# Tuning a minibinder against CheW

A phenylalanine on a surface loop is the landmark of this site, and the starting binder gathers several side chains around it. The target is the chemotaxis protein CheW from Paenibacillus, or possibly one domain of it, and the binder has 90 residues. All structures and binding effects here are computed, and none has been measured.

Target sequence: MTPYLLFKLAGKPFAISFQEVEEIQNAKKGTPMPFSQPWHEGMITVRGSLHTVLNVRRMLDLSPLEQPEQDKMILLSRHKVAILAEEFADTLMVGEADIQENDGAQKFDPMVFPTLAASGESMIPLLDVDALLALSKAEA

Starting binder: SNISEEELLEALNEVDEEDDEEDEEFLQLVFPINFDPNNPKQVERLDKFAEELLKDPEIMFQFMKKVQKFPEYKAIFEVLMKLLIEKMNQ

Modelled complex:
């Protein structure tokens, strides 16, 4: 069983492994980046260390948040990157038997969400952080 | 702003404690293009970025320390340093 953090993007549920999470903070107003892609929100400092902020909603063509002050940031444990996210919920415990491959039938990119976890009657996309970051470096 | 050229140069001479691999990864996210210092549109974008950096000296110092570490970002560093110094001395 592996613990995942439940969060939302544009009101839709997603999950990220707790191993990928350093910390959760309220979103900060960042310094704009000079040659940013549309999903680069800016740069911030966290305890004296510079991080980039990614707007995953924009990366995945999801609706913008109408009240951006409600955004939080998930600080990633292996990278100087924060991702914007909404509404955190209880830990999702994911067993191997609950995991299915994302075959592309869902609206979500199977490269970034290669697997889905069953939770009751819902299928929750599981974020692949390395795939997300590789996609963030692609030209728009 | 109260930040001087001497303060920026002093900050850039401080010992860098950050991991080079992490800094290179960070810069690849910030600069996804090959910068051309003879492209006036790209230089204009760096000029606006210099204005933003002057608003937050901690970000400015951290960012410039990272950029100066890597030869592939030398052109960005030189143009940005010039722009920052010009704006500080106005």
């Amino acid at each position: 069983m592996t613990p995942y953090l439940l969060f939302k993007l544009a009101g839709k549920p997603f999950a990220i492994s707790f191993q990928e999470v350093e910390e959760i903070q309220n979103a900060k107003k960042g310094t704009p980046m000079p040659f940013s892609q549309p999903w680069h929100e800016g740069m911030i400092t966290v305890r004296g260390s510079l991080h980039t902020v990614l707007n995953v909603r924009r990366m995945l063509d999801l609706s913008p948040l109408e009240q951006p002050e409600q955004d939080k940031m998930i600080l990633l444990s292996r990278h100087k990157v924060a991702i914007l996210a909404e509404e955190f919920a209880d830990t999702l415990m994911v067993g191997e038997a609950d995991i299915q491959e994302n075959d592309g039938a869902q609206k979500f990119d199977p490269m970034v969400f290669p697997t889905l976890a069953a939770s009751g009657e819902s299928m929750i996309p599981l974020l692949d952080v390395d795939a997300l970051l590789a996609l963030s470096k692609a030209e728009a | 702003s109260n930040i001087s050229e001497e303060e920026l140069l002093e900050a850039l001479n401080e010992v860098d404690e950050e991991d080079d691999e992490e800094d290179e990864e960070f810069l690849q996210l910030v600069f996804p293009i090959n910068f051309d210092p003879n492209n006036p549109k790209q230089v204009e974008r760096l000029d606006k970025f210099a204005e933003e950096l002057l608003k937050d000296p901690e970000i400015m110092f951290q960012f410039m320390k990272k950029v100066q570490k890597f030869p592939e970002y030398k052109a960005i560093f030189e143009v940005l340093m010039k722009l920052l110094i010009e704006k500080m001395n106005q």

That phenylalanine is target F35. Binder helix 3 and the loop before it cover F35 and its neighbor P34, while helices 2 and 4 meet target strand residues such as M43 and L50. Each round modifies the baseline, meaning the best design so far, and is compared with it.

## Round 1: L to Y at position 29, L to W at 53, I to K at 59

Binder L29 rests on target K137, L53 grazes T31, and I59 lies against T31, M43 and L50. Computed binding goes down. Y29 and W53 reach more target surface, but K59 loses M43 while hydrogen bonding to T31. A charge in that greasy spot may be the cost, though the three replacements cannot be separated.

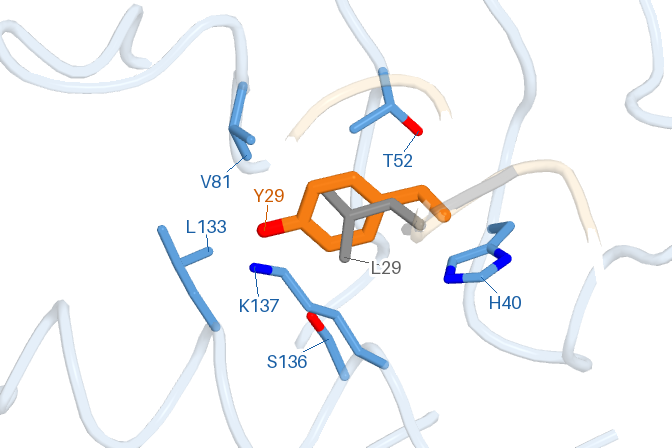
L to Y at position 29 near target T52, V81 and K137, with the old side chain gray, the new one orange and target residues blue. Dashes in these pictures mark polar contacts in a single prediction; only those that persist from model to model count as bonds in the text.

## Round 2: Q to S at position 28

Binder Q28, in helix 2, only brushes target K137. Computed binding holds steady, and the baseline stays. Serine makes the same faint contact, so the longer side chain probably adds little.

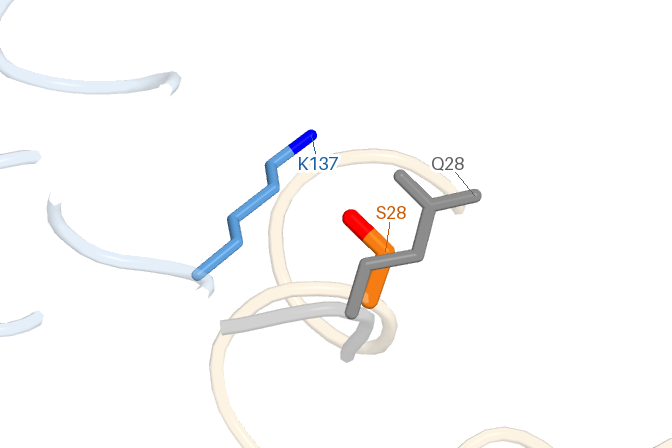
Q to S at position 28 beside target K137.

## Round 3: R to K at position 45

Binder R45, in helix 3, leans on target F35. Computed binding goes up, and this becomes the baseline. Lysine touches both P34 and F35, perhaps because a slimmer side chain fits the nonpolar loop better than a broad guanidinium group. Other contacts rearrange too, including a new backbone hydrogen bond from binder Q28 to target A138.

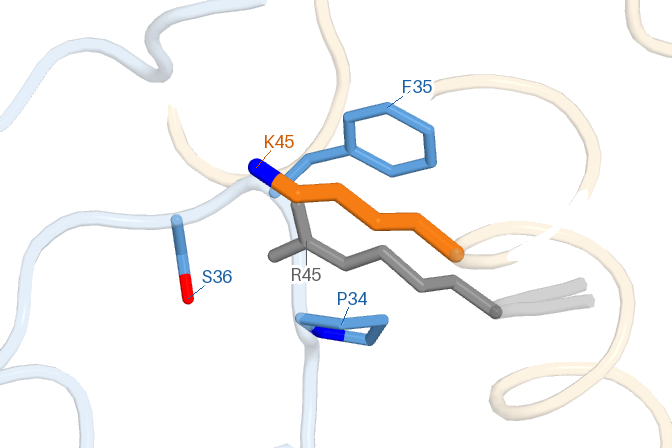
R to K at position 45 beside target P34 and F35.

## Round 4: E to D at position 18

Binder E18 sits in a loop, just within reach of target G48 and S49. The replacement leaves computed binding about level and is not kept. Aspartate still skims S49, which suggests that acid length matters little at this fringe.

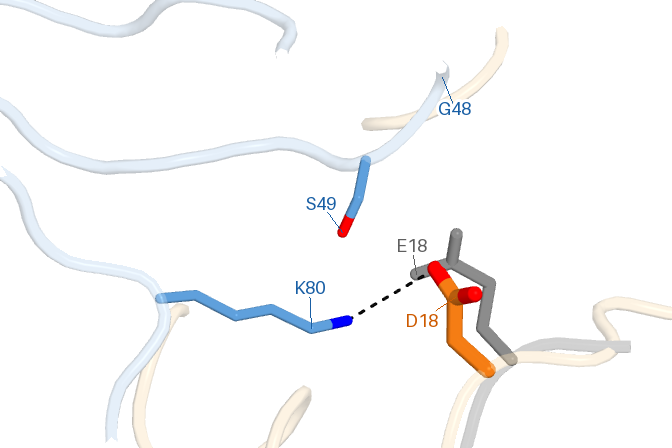
E to D at position 18 near target G48, S49 and K80.

## Round 5: E to D at position 58

In helix 4, binder E58 lies against target T45. Computed binding hardly moves, so glutamate stays. Aspartate keeps the charge but nearly loses T45, implying that close packing there is dispensable.

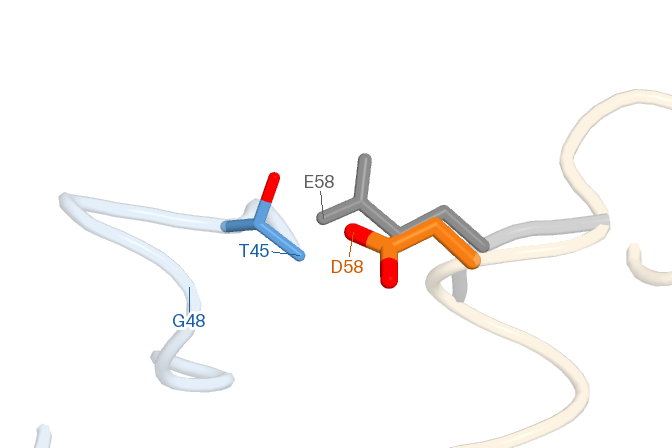
E to D at position 58 near target T45 and G48.

## Round 6: Q to E at position 28, F to Y at 49, E to Q at 58

Binder Q28 has its backbone bond to target A138, F49 covers M33, P34 and M43, and E58 meets T45. Together the replacements send computed binding down, even though E28 forms a salt bridge with K137. Y49 brings a hydroxyl to a nonpolar patch, Q58 drops a charge, and binder L29 loses K137. Any of these could contribute.

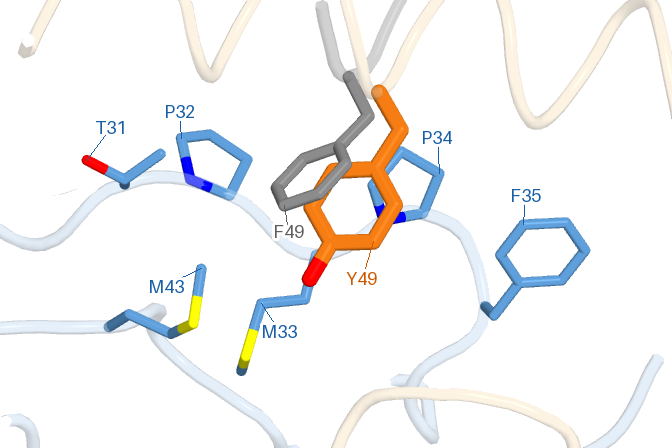
F to Y at position 49 among target M33, P34, F35 and M43.

## Round 7: Q to R at position 42, F to Y at 63, K to R at 66

Binder Q42 touches target F35, F63 spans M33, M43 and L50, and K66 rests on L50. Computed binding falls. R42 still meets F35, but Y63 keeps only M43, and R66 leaves L50 and sits near target K80. Repulsion between those positive charges is one plausible cause.

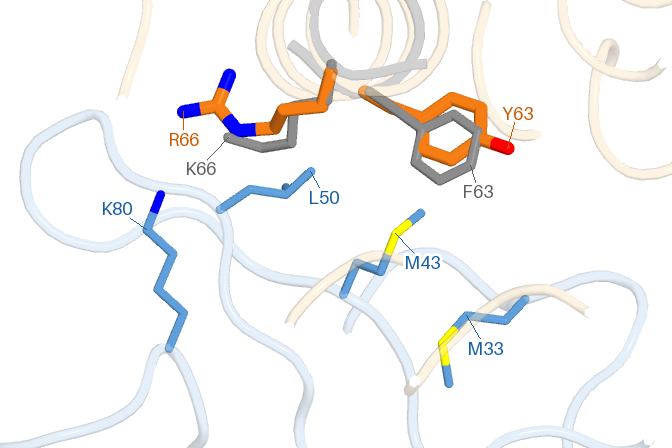
F to Y at position 63 and K to R at 66, with target M33, M43, L50 and K80.

## Round 8: E to K at position 22

Binder E22, in helix 2, has only a glancing contact with target K80. Reversing its charge brings computed binding down. The new lysine lies against K80, probably turning a mild attraction into repulsion.

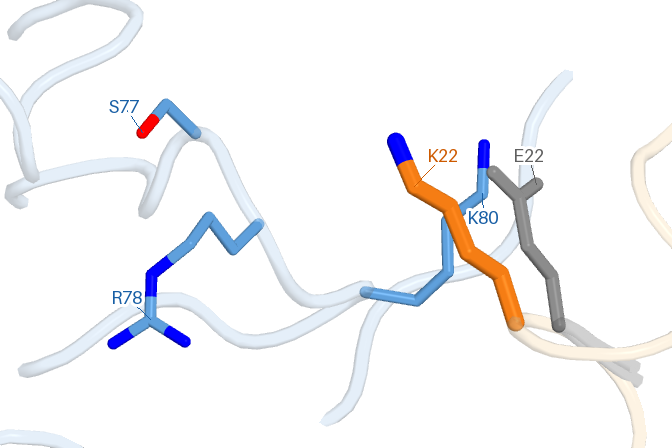
E to K at position 22 near target R78 and K80.

## Round 9: I to Y at position 59

Binder I59 nestles among target T31, M43, I44 and L50. Computed binding drops sharply. Tyrosine loses I44, and its helix 4 neighbors suffer: E58 leaves target T45, and Q62 loses a hydrogen bond to the L50 backbone. The ring seems too bulky for a space that suits a compact, branched side chain.

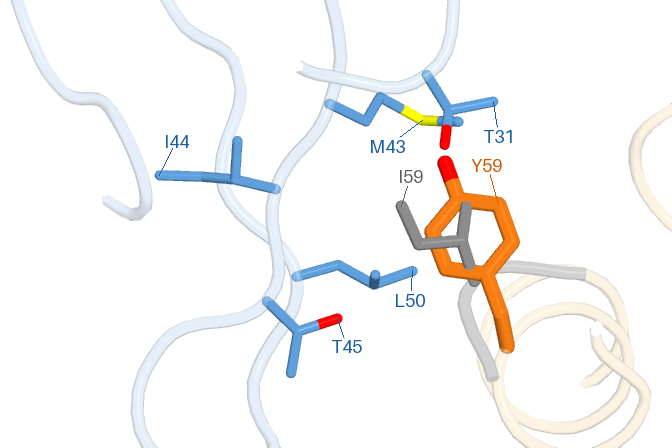
I to Y at position 59 among target T31, M43, I44 and L50.

## Round 10: L to D at position 53

From helix 3, binder L53 makes light contact with target T31 and M43. Computed binding goes down. Aspartate sits against T31 and P32 with no positive partner, so it likely pays for shedding water and gets little back.

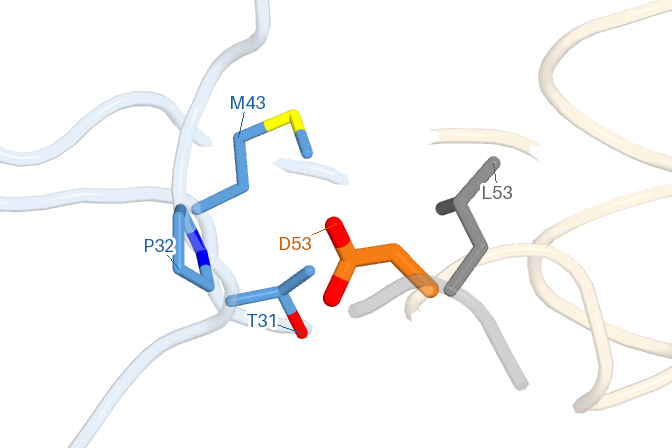
L to D at position 53 near target T31, P32 and M43.

## Round 11: E to S at position 25, L to F at 46, E to Y at 58

Binder E25 hydrogen bonds to target H79, L46 touches F35, and E58 meets T45. The result is a steep fall in computed binding. S25 bonds to K137 instead, F46 stays on F35, and Y58 adds a bond to the G48 backbone. Losing the H79 link and two acids may outweigh the new bonds, but no single replacement can be blamed.

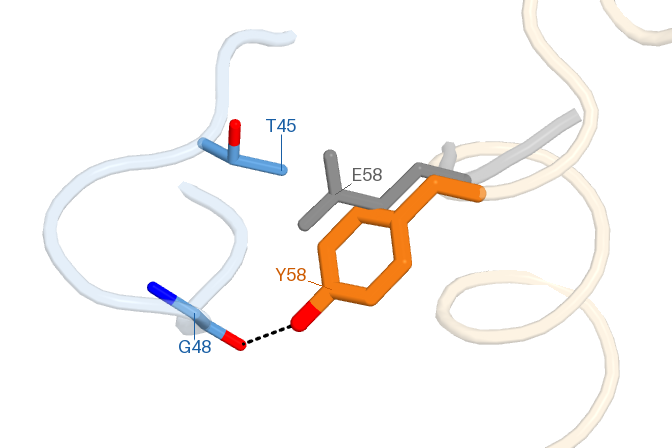
E to Y at position 58 beside target T45 and G48.

## Round 12: E to H at position 25

Here binder E25, the hydrogen-bond partner of target H79, is replaced alone. Computed binding declines. Histidine finds no lasting contact, which supports a role for glutamate's reach and charge at this basic edge of the target.

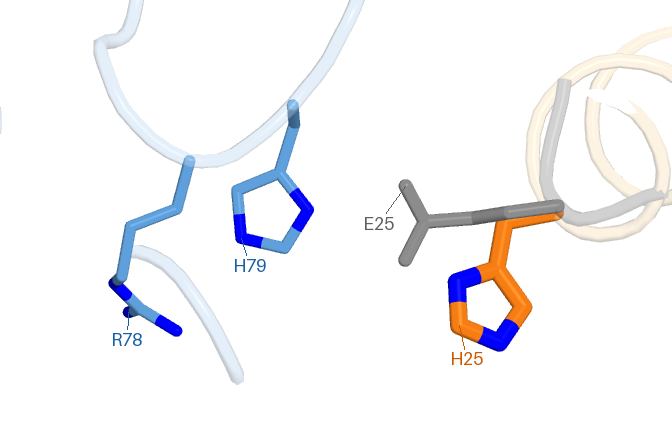
E to H at position 25 near target R78 and H79.

## Round 13: L to G at position 29, V to N at 30, I to L at 59

Binder L29 contacts target S136 and K137, V30 contacts M33 and T52, and I59 sits by M43 and L50. Computed binding goes down by a large margin. The binder shifts on the target, and none of the new residues holds a stable contact. Stripping nonpolar side chains from helix 2 is a likely factor, although the leucine may share the blame.

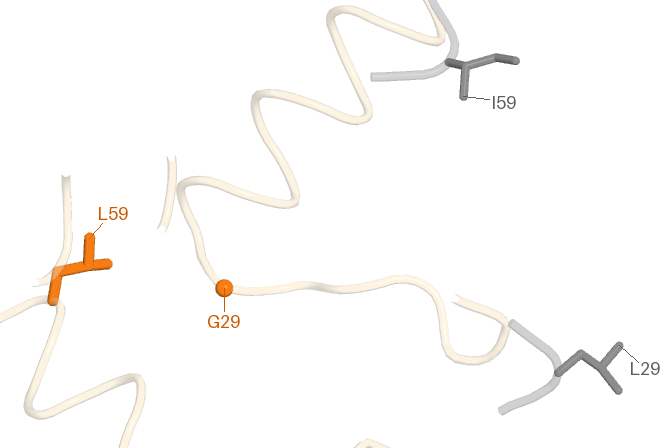
I to L at position 59 and L to G at 29, with the old binder laid onto the new pose and no target residue close enough to draw.

## Round 14: E to I at position 58

Binder E58 again starts against target T45. With isoleucine, computed binding slips below the baseline. The new side chain scarcely reaches T45, and binder Q62 loses its bond to the target L50 backbone. Aspartate was tolerated with equally little contact, so charge or polarity probably matters more here than packing.

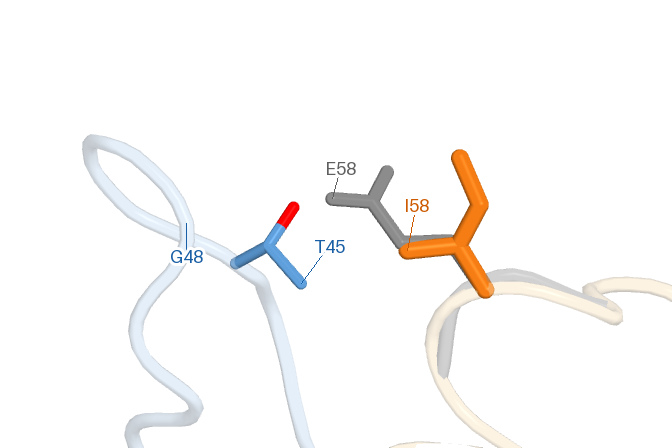
E to I at position 58 near target T45 and G48.

## Round 15: K to L at position 45

Binder K45 lies across target P34 and F35. Computed binding is essentially unchanged, and lysine stays. Leucine covers the same residues, suggesting that this position uses an aliphatic surface and needs no positive charge.

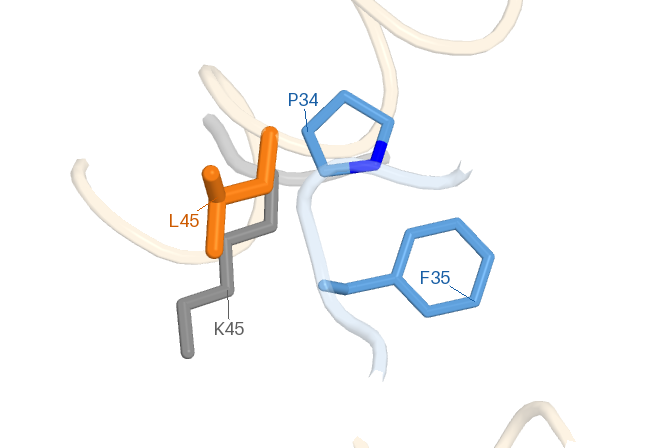
K to L at position 45 beside target P34 and F35.

## Round 16: Q to S at position 28, L to F at 29, F to T at 63

Binder Q28 bonds through its backbone to target A138, L29 touches S136 and K137, and F63 spans M33, M43 and L50. Computed binding rises, and all three replacements enter the baseline.

F29 extends to T52, V81 and L133, while S28 adds a hydrogen bond to K137. T63 largely withdraws, and binder V30 now reaches target P34 and M43. Filling the nonpolar patch with F29 is an appealing explanation, but it is never tested alone, and the similarly placed Y29 belonged to a losing combination.

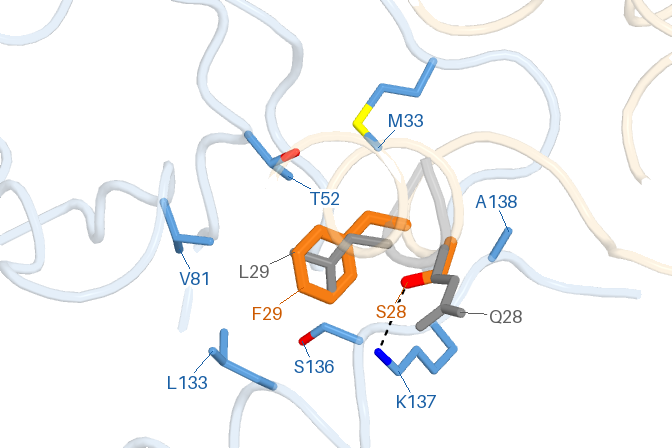
L to F at position 29 and Q to S at 28, with target T52, V81, L133, K137 and A138.

## The final design

The round 16 design is the best overall, carrying S28, F29, K45 and T63. Its interface is predicted with confidence, and its computed binding is far above that of the starting binder.

Final binder: SNISEEELLEALNEVDEEDDEEDEEFLSFVFPINFDPNNPKQVEKLDKFAEELLKDPEIMFQTMKKVQKFPEYKAIFEVLMKLLIEKMNQ

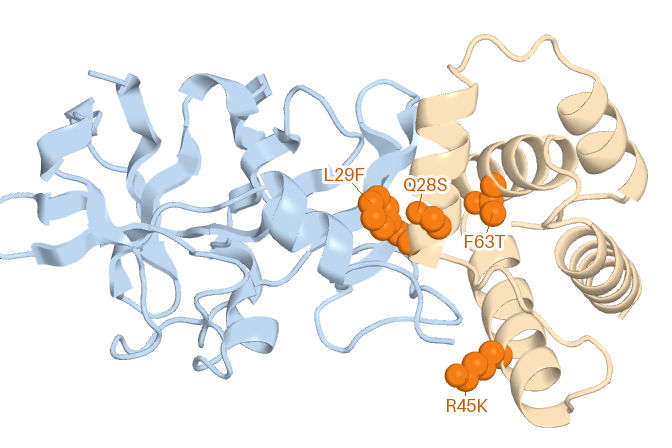
The final complex, with the target pale blue, the binder pale orange and side chains that differ from the start as orange spheres.

## What this target wants

The predictions favor nonpolar cover for two adjoining areas. Around target P34 and F35, that comes from binder V30, F31, P32, L46 and F49, with lysine or leucine preferred over arginine at 45. Over target M43 and L50, it comes from binder F26 and a compact isoleucine at 59, with Q62 bonding to the target backbone nearby. Phenylalanine at 29, reaching target V81 and L133, is favored in combination with serine at 28 and threonine at 63.

At the rim, the predictions favor binder acids: E25 for target H79, E22 near target K80, and glutamate or aspartate at 58. They argue against positive charge beside target K80, an acid at binder position 53, a bulky ring at 59 and, less conclusively, giving up the nonpolar side chains at 29 and 30.